# Substitutions in a minibinder against a TIGR02453 family protein

The target was a bacterial TIGR02453 family protein.

Target sequence: MISPNIIKFLTTLKKNNNRDWFNKNKKWYQSSREEFEVYVHCLISEIQKFDADIRFLAAKDCIFRIYRDVRFSKDKSPYKTNFGAFIVKDGRKSGNAGYYLHIEPGSSFLGGGIYMPPAETLRVVRKEIFENIEEFK

Starting binder sequence: SNPFVYLFAVALAALERADGEPALNVVARERDGRVTSVATNARGREVTAVLDRETNRVTLRLPDGRTRSFRRQ

Computed backbone of the complex, before any changes:
């Protein structure tokens, strides 16, 4: 079950996607991120039951930041309206195939395996991973 | 257990059992209080699984179009 608090935070963030609102609601973001981290921790424990390569991963190291890179986007909203995690053997920089968790109101999913997801899902996963890959450096 | 992971695994296993070819991708999505998972392999064969959270029942649609239903354990 996805926490109602996470969904409410992301829904409200989408309606108020600006720095002033986010800074005033920073504690709400922090609590929502902590709940998401717990969710990811539990998810890792369940995935490793059928994928032994998913071991020795800390949930916090799988989770993407909330900030958008808007330099070349028409949409200048500073924050993502989703939480995301990439769960992969040897970490996000490894180049290995893995599992992508996307939590967004009305559009939440878990995708994975070696690959051919529906085109829309593939686009979301690629965008999220490619936009965040430099954050590991 | 997490319903995303559960239904992901169900669709994965059902496709491998039905066709023998390992799944290339599996996606589990939440929509309208249901979790739906689709597993697809290199031959284009597909399993769809739906978990109804209120009844705790899973419905599978196998690659040949047949359906199966069972209670989530």
């Amino acid at each position: 079950m996805i926490s109602p608090n996470i969904i409410k935070f992301l829904t409200t963030l989408k309606k108020n996607n600006n720095r002033d609102w986010f800074n005033k609601n920073k504690k709400w973001y922090q609590s929502s991120r902590e709940e998401f981290e717990v969710y990811v921790h539990c998810l890792i424990s369940e995935i490793q039951k059928f994928d032994a390569d998913i071991r020795f991963l800390a949930a916090k190291d799988c989770i993407f930041r909330i900030y958008r890179d808007v330099r070349f986007s028409k949409d200048k909203s500073p924050y993502k309206t989703n939480f995301g995690a990439f769960i992969v053997k040897d970490g996000r920089k490894s180049g290995n195939a893995g599992y992508y968790l996307h939590i967004e109101p009305g559009s939440s999913f878990l995708g994975g395996g070696i690959y051919m997801p529906p085109a829309e899902t593939l686009r979301v996963v690629r965008k999220e991973i490619f936009e965040n890959i430099e954050e590991f450096k | 257990s997490n319903p995303f992971v559960y239904l992901f695994a169900v669709a994965l296993a059902a496709l491998e059992r039905a066709d023998g070819e390992p799944a290339l991708n599996v996606v589990a999505r939440e929509r309208d209080g249901r979790v739906t998972s689709v597993a697809t392999n290199a031959r284009g064969r597909e399993v769809t699984a739906v978990l109804d959270r209120e009844t705790n029942r899973v419905t599978l649609r196998l690659p040949d179009g047949r359906t199966r239903s069972f209670r989530r354990q």

Nothing was measured in the laboratory, and every structure and outcome described here is a computational prediction.

## The binder's N terminus and first helix

In step 1, S1E with N2R was predicted to make the binder less potent than the starting design. Binder S1 had only grazed target E46, but N2, in the same loop, had hydrogen-bonded to target Y39, rested against L43 and bonded through its backbone to E46. The variant could not be placed reliably. A long arginine may have been unable to reproduce the asparagine's bonding geometry, although S1E could also have contributed.

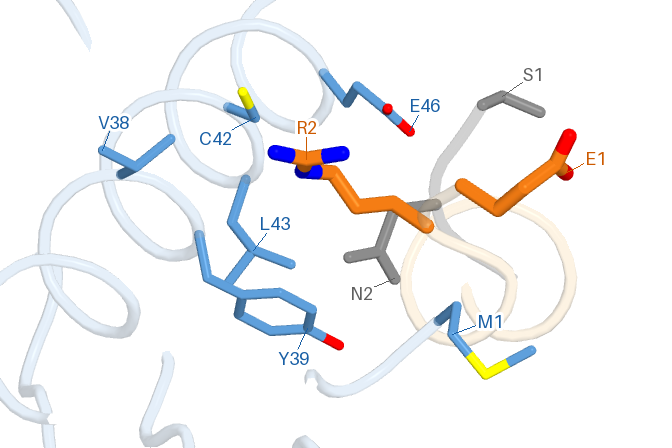
N2R and S1E overlaid on the earlier pose near target Y39, L43 and E46, with old side chains gray, new ones orange and target residues blue. Throughout, dashed lines are the polar contacts of just the one model drawn; a bond that most other predictions lack is treated as absent in the text.

When F4L and V5A were made in step 2, predicted binding stayed about level. In the binder's helix, F4 had lain against target I2, Y39, S108, F109 and L110, whereas leucine only brushed Y39, L101 and L110. V5 had packed against target L43, E46, I47 and F50, and alanine kept only E46. Binder N2 also lost its L43 contact and its bond to E46. The contacts did not explain why these losses cost so little, and the starting design was retained.

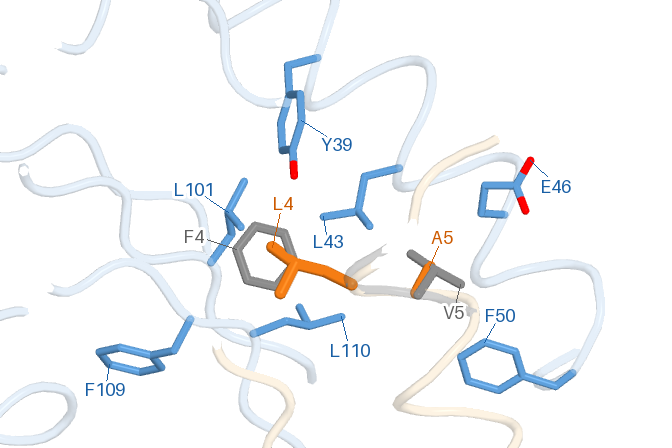
F4L and V5A beside target Y39, L43, E46, F50 and L110.

## The first strand and neighboring positions

With E30M and R53L engineered in at step 3, the binder was an essentially unchanged partner in the predictions, and neither substitution was kept. Binder position 30 paired with target S108 backbone to backbone, an interaction that methionine made just as glutamate had. At binder loop position 53, arginine and leucine both made only glancing contact with target M1.

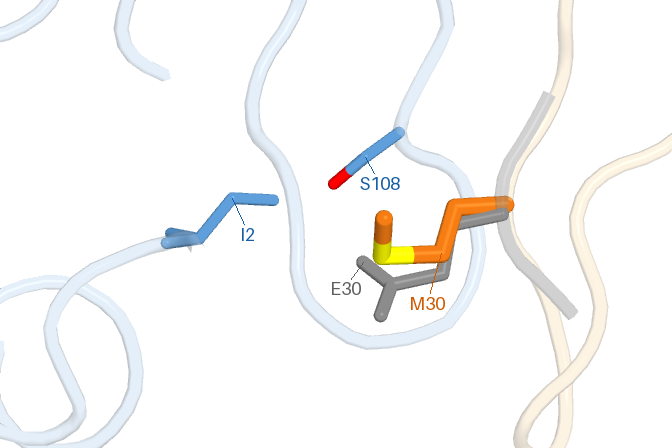
E30M beside target I2 and S108.

Step 4, N2V with E30N, amounted to a downgrade in predicted binding. No dependable complex emerged, so the fate of the backbone bond between binder position 30 and target S108 was unknown. Valine has no polar side-chain group with which to replace the bond from binder N2 to target Y39, which offered one plausible cause.

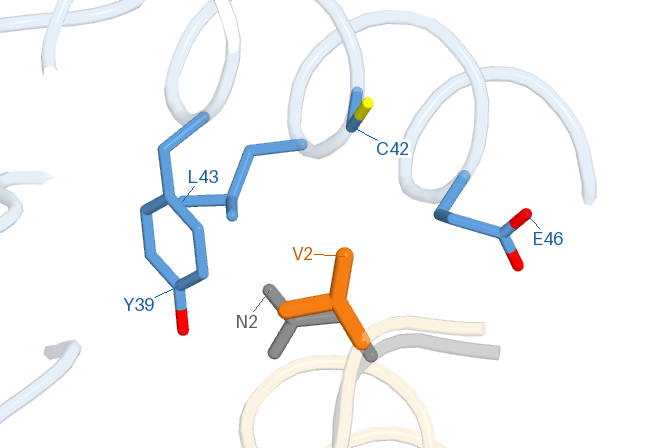
N2V near target Y39, C42, L43 and E46.

Introduced together in step 5, F4Y, A9G, R29K and E30K produced a loss in computed binding, and the binder's position became uncertain. Tyrosine added a hydroxyl to the largely nonpolar site of binder F4. Glycine removed the methyl group that A9 had set against target F50 and may have loosened the helix. On the binder's strand, R29 had packed on target F109 and hydrogen-bonded to T121, while E30 had paired with S108. The four effects could not be separated.

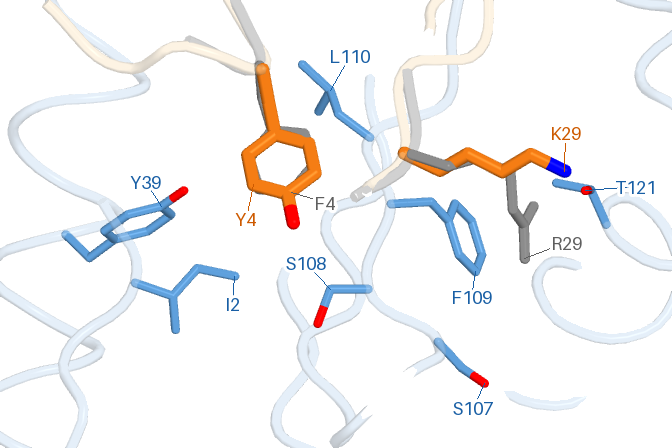
F4Y and R29K overlaid on the earlier pose near target Y39, F109, L110 and T121.

Predicted affinity for the N2Y and A28Y variant of step 6 went down, and no reliable binding mode was found. The binder again gave up the asparagine that had bonded to target Y39. Binder A28 had paired with the backbone of target L110, and an aromatic ring there may have crowded the two strands.

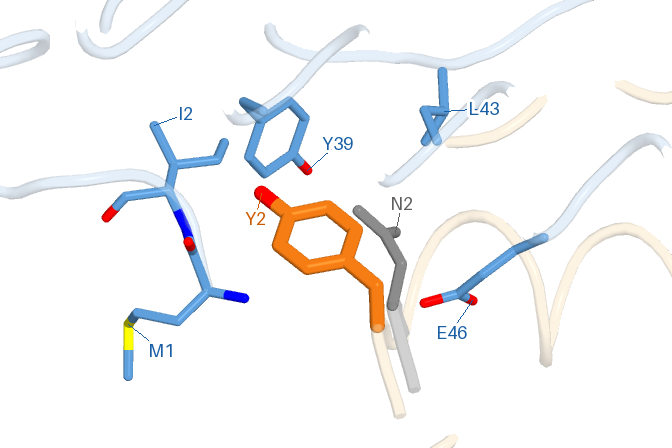
N2Y overlaid on the earlier pose near target Y39, L43 and E46.

In step 7, F4L, L12M, E30V and R31Q were predicted to make the binder more potent, and the variant became the best design so far. In the helix, M12 reached target F50, where leucine had made no consistent contact, and L4 again sat lightly against target Y39, L101 and L110. On the strand, V30 kept the backbone bond to target S108 and added packing against M1, while position 31 had no stable target contact before or after. Binder N2 shifted its packing from target L43 to Y39. The added nonpolar contacts and valine's preference for strands may have helped, but no substitution was isolated.

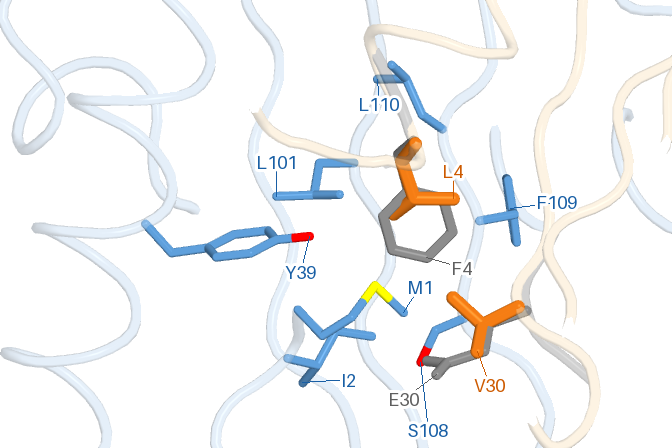
F4L and E30V near target M1, Y39, L101, S108 and L110.

When A28P and V30Q were made in that design in step 8, predicted binding fell sharply and no trustworthy complex was obtained. Proline lacks the amide hydrogen used in strand pairing, so it probably disturbed the link between binder position 28 and target L110. Glutamine also replaced the valine that had packed against target M1.

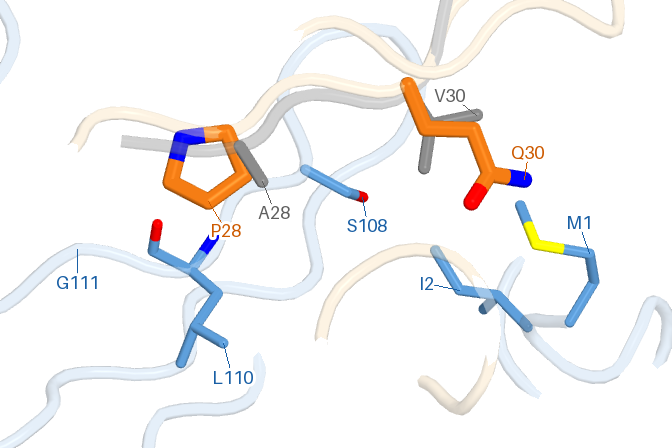
A28P and V30Q overlaid on the earlier pose near target M1, S108 and L110.

## The margins of the interface and the helix face

With R17K and R53L engineered in at step 9, the binder became a much tighter partner in the predictions, and both were carried forward. Binder helix position 17 had no lasting target contact as either residue, and L53 packed against target M1 as R53 had in the preceding design. Leucine might suit a methionine neighbor, but R53L had brought no gain alongside E30M in step 3. The contacts did not account for the size of the improvement.

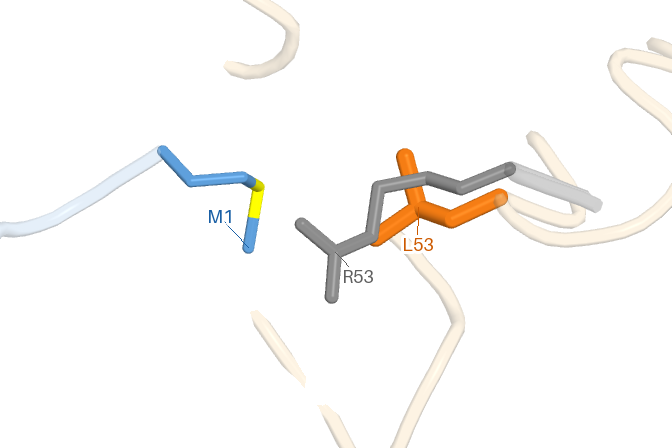
R53L beside target M1.

Step 10, V5A with R29K, amounted to a large downgrade in predicted binding. Binder A5 retained target E46 but lost L43, I47 and F50, while K29 still lay against F109 but lacked arginine's hydrogen bond to T121. The backbone bond from binder N2 to target E46 and the packing of binder L24 on target I114 also disappeared. Either substitution could have been responsible, particularly as V5A had been tolerated with F4L in step 2.

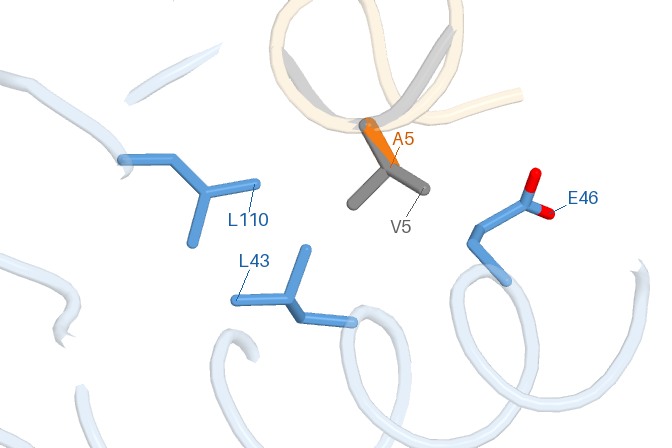
V5A near target L43, E46 and L110, with the old binder overlaid on the new pose.

Introduced in step 11, N25A and L53M produced no net change in computed binding and were not adopted. Binder N25, on the first strand, had packed against target M116 and hydrogen-bonded to its backbone, whereas alanine touched P117 instead. Binder M53 did not hold the contact with target M1, and binder L24 gained one with target Y115. The lost contacts appeared either dispensable or offset by the new ones.

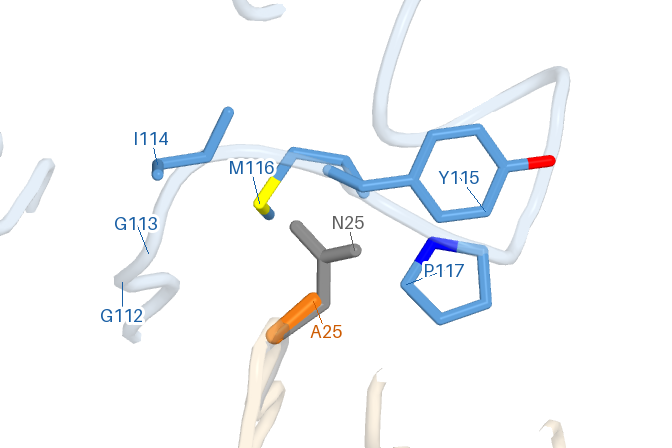
N25A near target Y115, M116 and P117.

Predicted affinity for the step 12 variant, carrying S1G, P3T, L4F and V5I, dropped steeply, and its placement was unreliable. Binder S1 had skimmed target E46, and P3 had packed on target M1. Replacing them may have made the start of the helix more flexible, while the larger F4 and I5 may have crowded the surface around target Y39, L43 and I47. Phenylalanine had fitted in the starting design, so its bulk alone was an unlikely explanation.

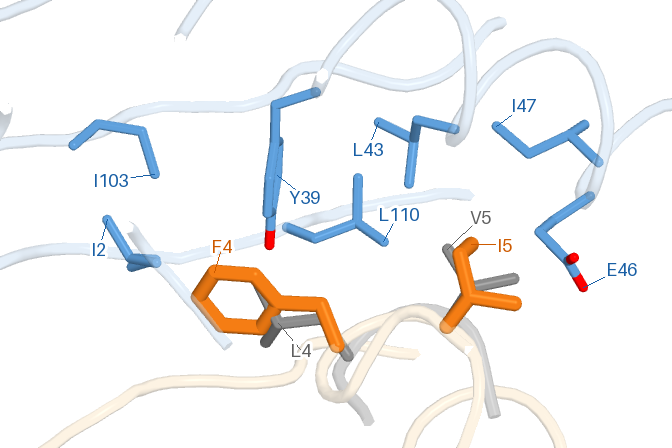
V5I and L4F near target Y39, L43, I47 and L110.

In step 13, N2F with V26N was predicted to make the binder far less potent. Binder F2 packed against target Y39, C42 and E46 but lost both of asparagine's hydrogen bonds. N26 kept the backbone pairing with target G112, although asparagine generally favors strands less than valine does. Elsewhere, binder S1 gained a backbone bond to target M1 and L4 reached target F109, while V5 lost target I47. The added packing apparently did not compensate for the lost polar bonds or a less stable strand.

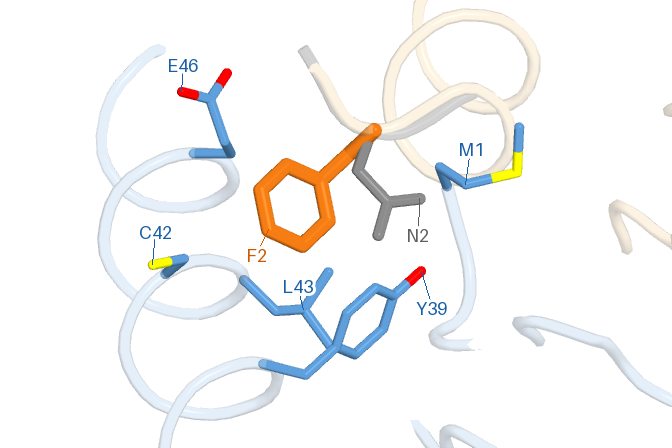
N2F near target Y39, C42 and E46, with the old binder overlaid on the new pose.

## Where the helix and strand meet the target's sheet

When A28Y and R29N were made in step 14, predicted binding declined severely and the complex could not be modelled with confidence. As in step 6, tyrosine may have been too large at the point where the binder paired with target L110. Asparagine was also probably too short to reproduce the contacts of binder R29 with target F109 and T121.

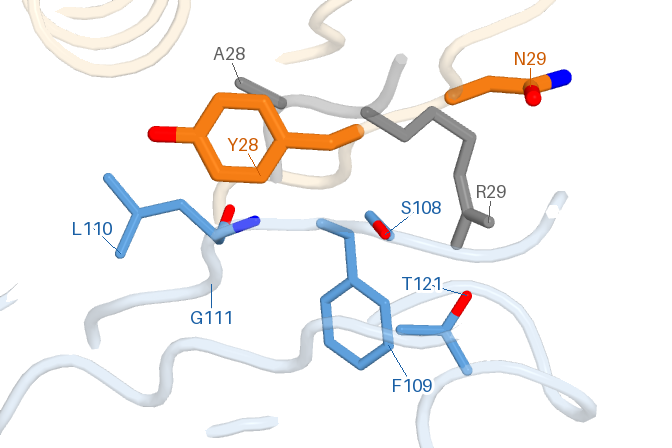
A28Y and R29N overlaid on the earlier pose near target F109, L110 and T121.

With L4F and V5A engineered in at step 15, the binder was a much looser partner in the predictions. Binder F4 recovered its packing against target I2, Y39, S108, F109 and L110, and L24 gained target Y115, but A5 again kept only E46. Together with step 10, this suggested that the improved design relied on valine's reach to target L43, I47 and F50. That reading remained tentative, because V5A was never tested alone and the step 2 variant had tolerated it.

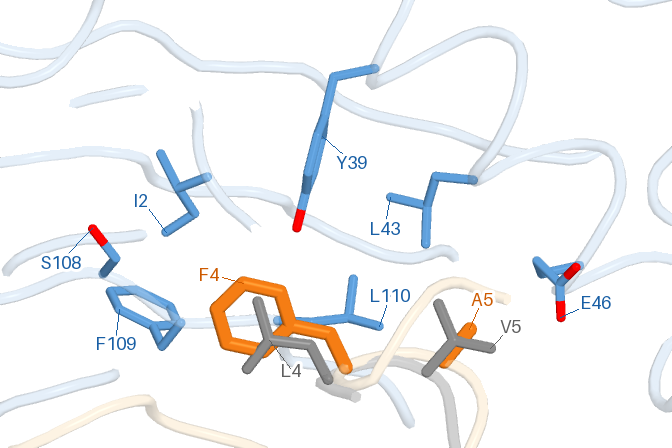
L4F and V5A near target Y39, L43, E46, F109 and L110.

Step 16, combining F8Y, A9V, A28V and R29L, amounted to a major downgrade in predicted binding, with no credible placement of the binder. Binder F8 had nestled among target F50, Y99, L110, G111 and G112, where an added hydroxyl may have lacked room or a bonding partner. The valines added bulk where binder A9 had met target F50 and A28 had paired with L110. Leucine at position 29 could not offer a side-chain hydrogen bond to target T121. Any of these changes might have contributed.

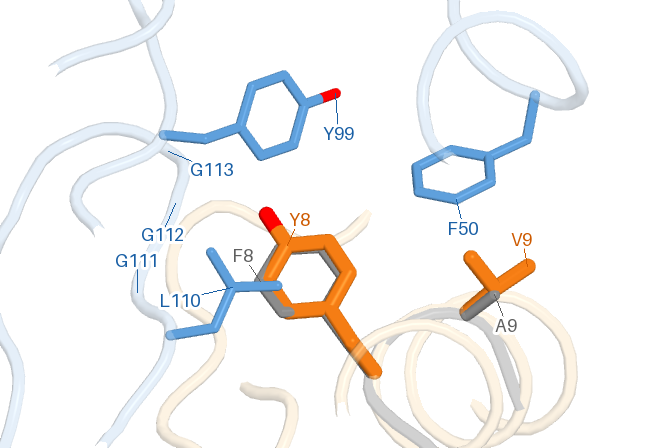
F8Y and A9V overlaid on the earlier pose near target F50, Y99, G111 and G112.

Introduced in step 17, P22R and R34K produced a gain in computed binding, and both were kept. Binder P22, in the loop before the first strand, had made no consistent target contact, and arginine only brushed target I114. Position 34, on the binder's second strand, had no stable contact as either residue. So slight a change in contacts left the gain unexplained.

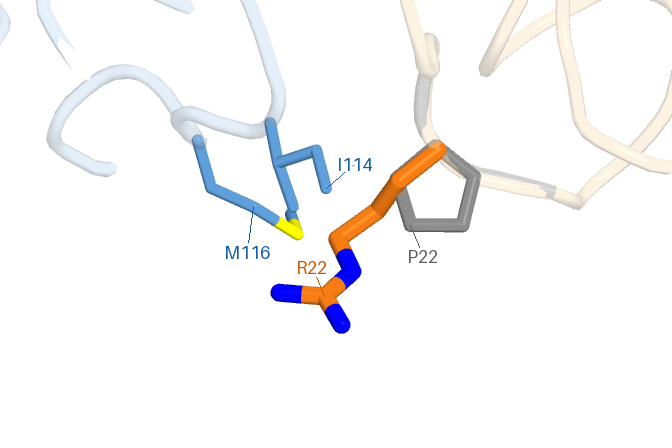
P22R near target I114 and M116, with the old binder overlaid on the new pose.

## The overall interface

The step 17 variant was the best design overall. It carried F4L, L12M, R17K, P22R, E30V, R31Q, R34K and R53L, had a confidently modelled interface and was predicted to bind far better than the starting design.

Final binder sequence: SNPLVYLFAVAMAALEKADGERALNVVARVQDGKVTSVATNARGREVTAVLDLETNRVTLRLPDGRTRSFRRQ

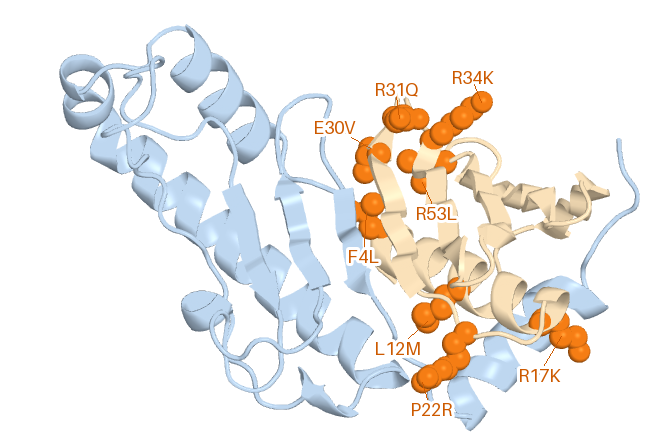
The whole final complex, with the target pale blue, the binder pale orange and side chains that differ from the start shown as orange spheres.

The predictions favored a binder that laid a nonpolar helix face against the target and paired a strand with its sheet. On the helix, V5 covered target L43, E46, I47 and F50, and the ring of F8 lay among F50, Y99 and L110 to G112. A small A9 and a flexible M12 completed the packing around target F50, and the light contact of leucine was sufficient at position 4. Just ahead of the helix, the short polar N2 bonded to target Y39 and E46, and every variant that replaced it fared worse.

On the strand, binder V26, A28 and V30 paired through their backbones with target G112, L110 and S108, respectively, while V27 and R29 packed against F109. The predictions favored keeping alanine at position 28 and arginine at 29, although the arginine's bond to target T121 was not evident in the final design. Position 30 accepted glutamate, methionine or valine, and the margins could matter without obvious new contacts.

The predictions argued against large or nonpolar replacements at binder position 2, proline or added bulk at 28, and, in the improved design, alanine at 5. Variants that altered F8 or A9 also fared worse. Because every step combined substitutions, all of these position-specific preferences remained inferences.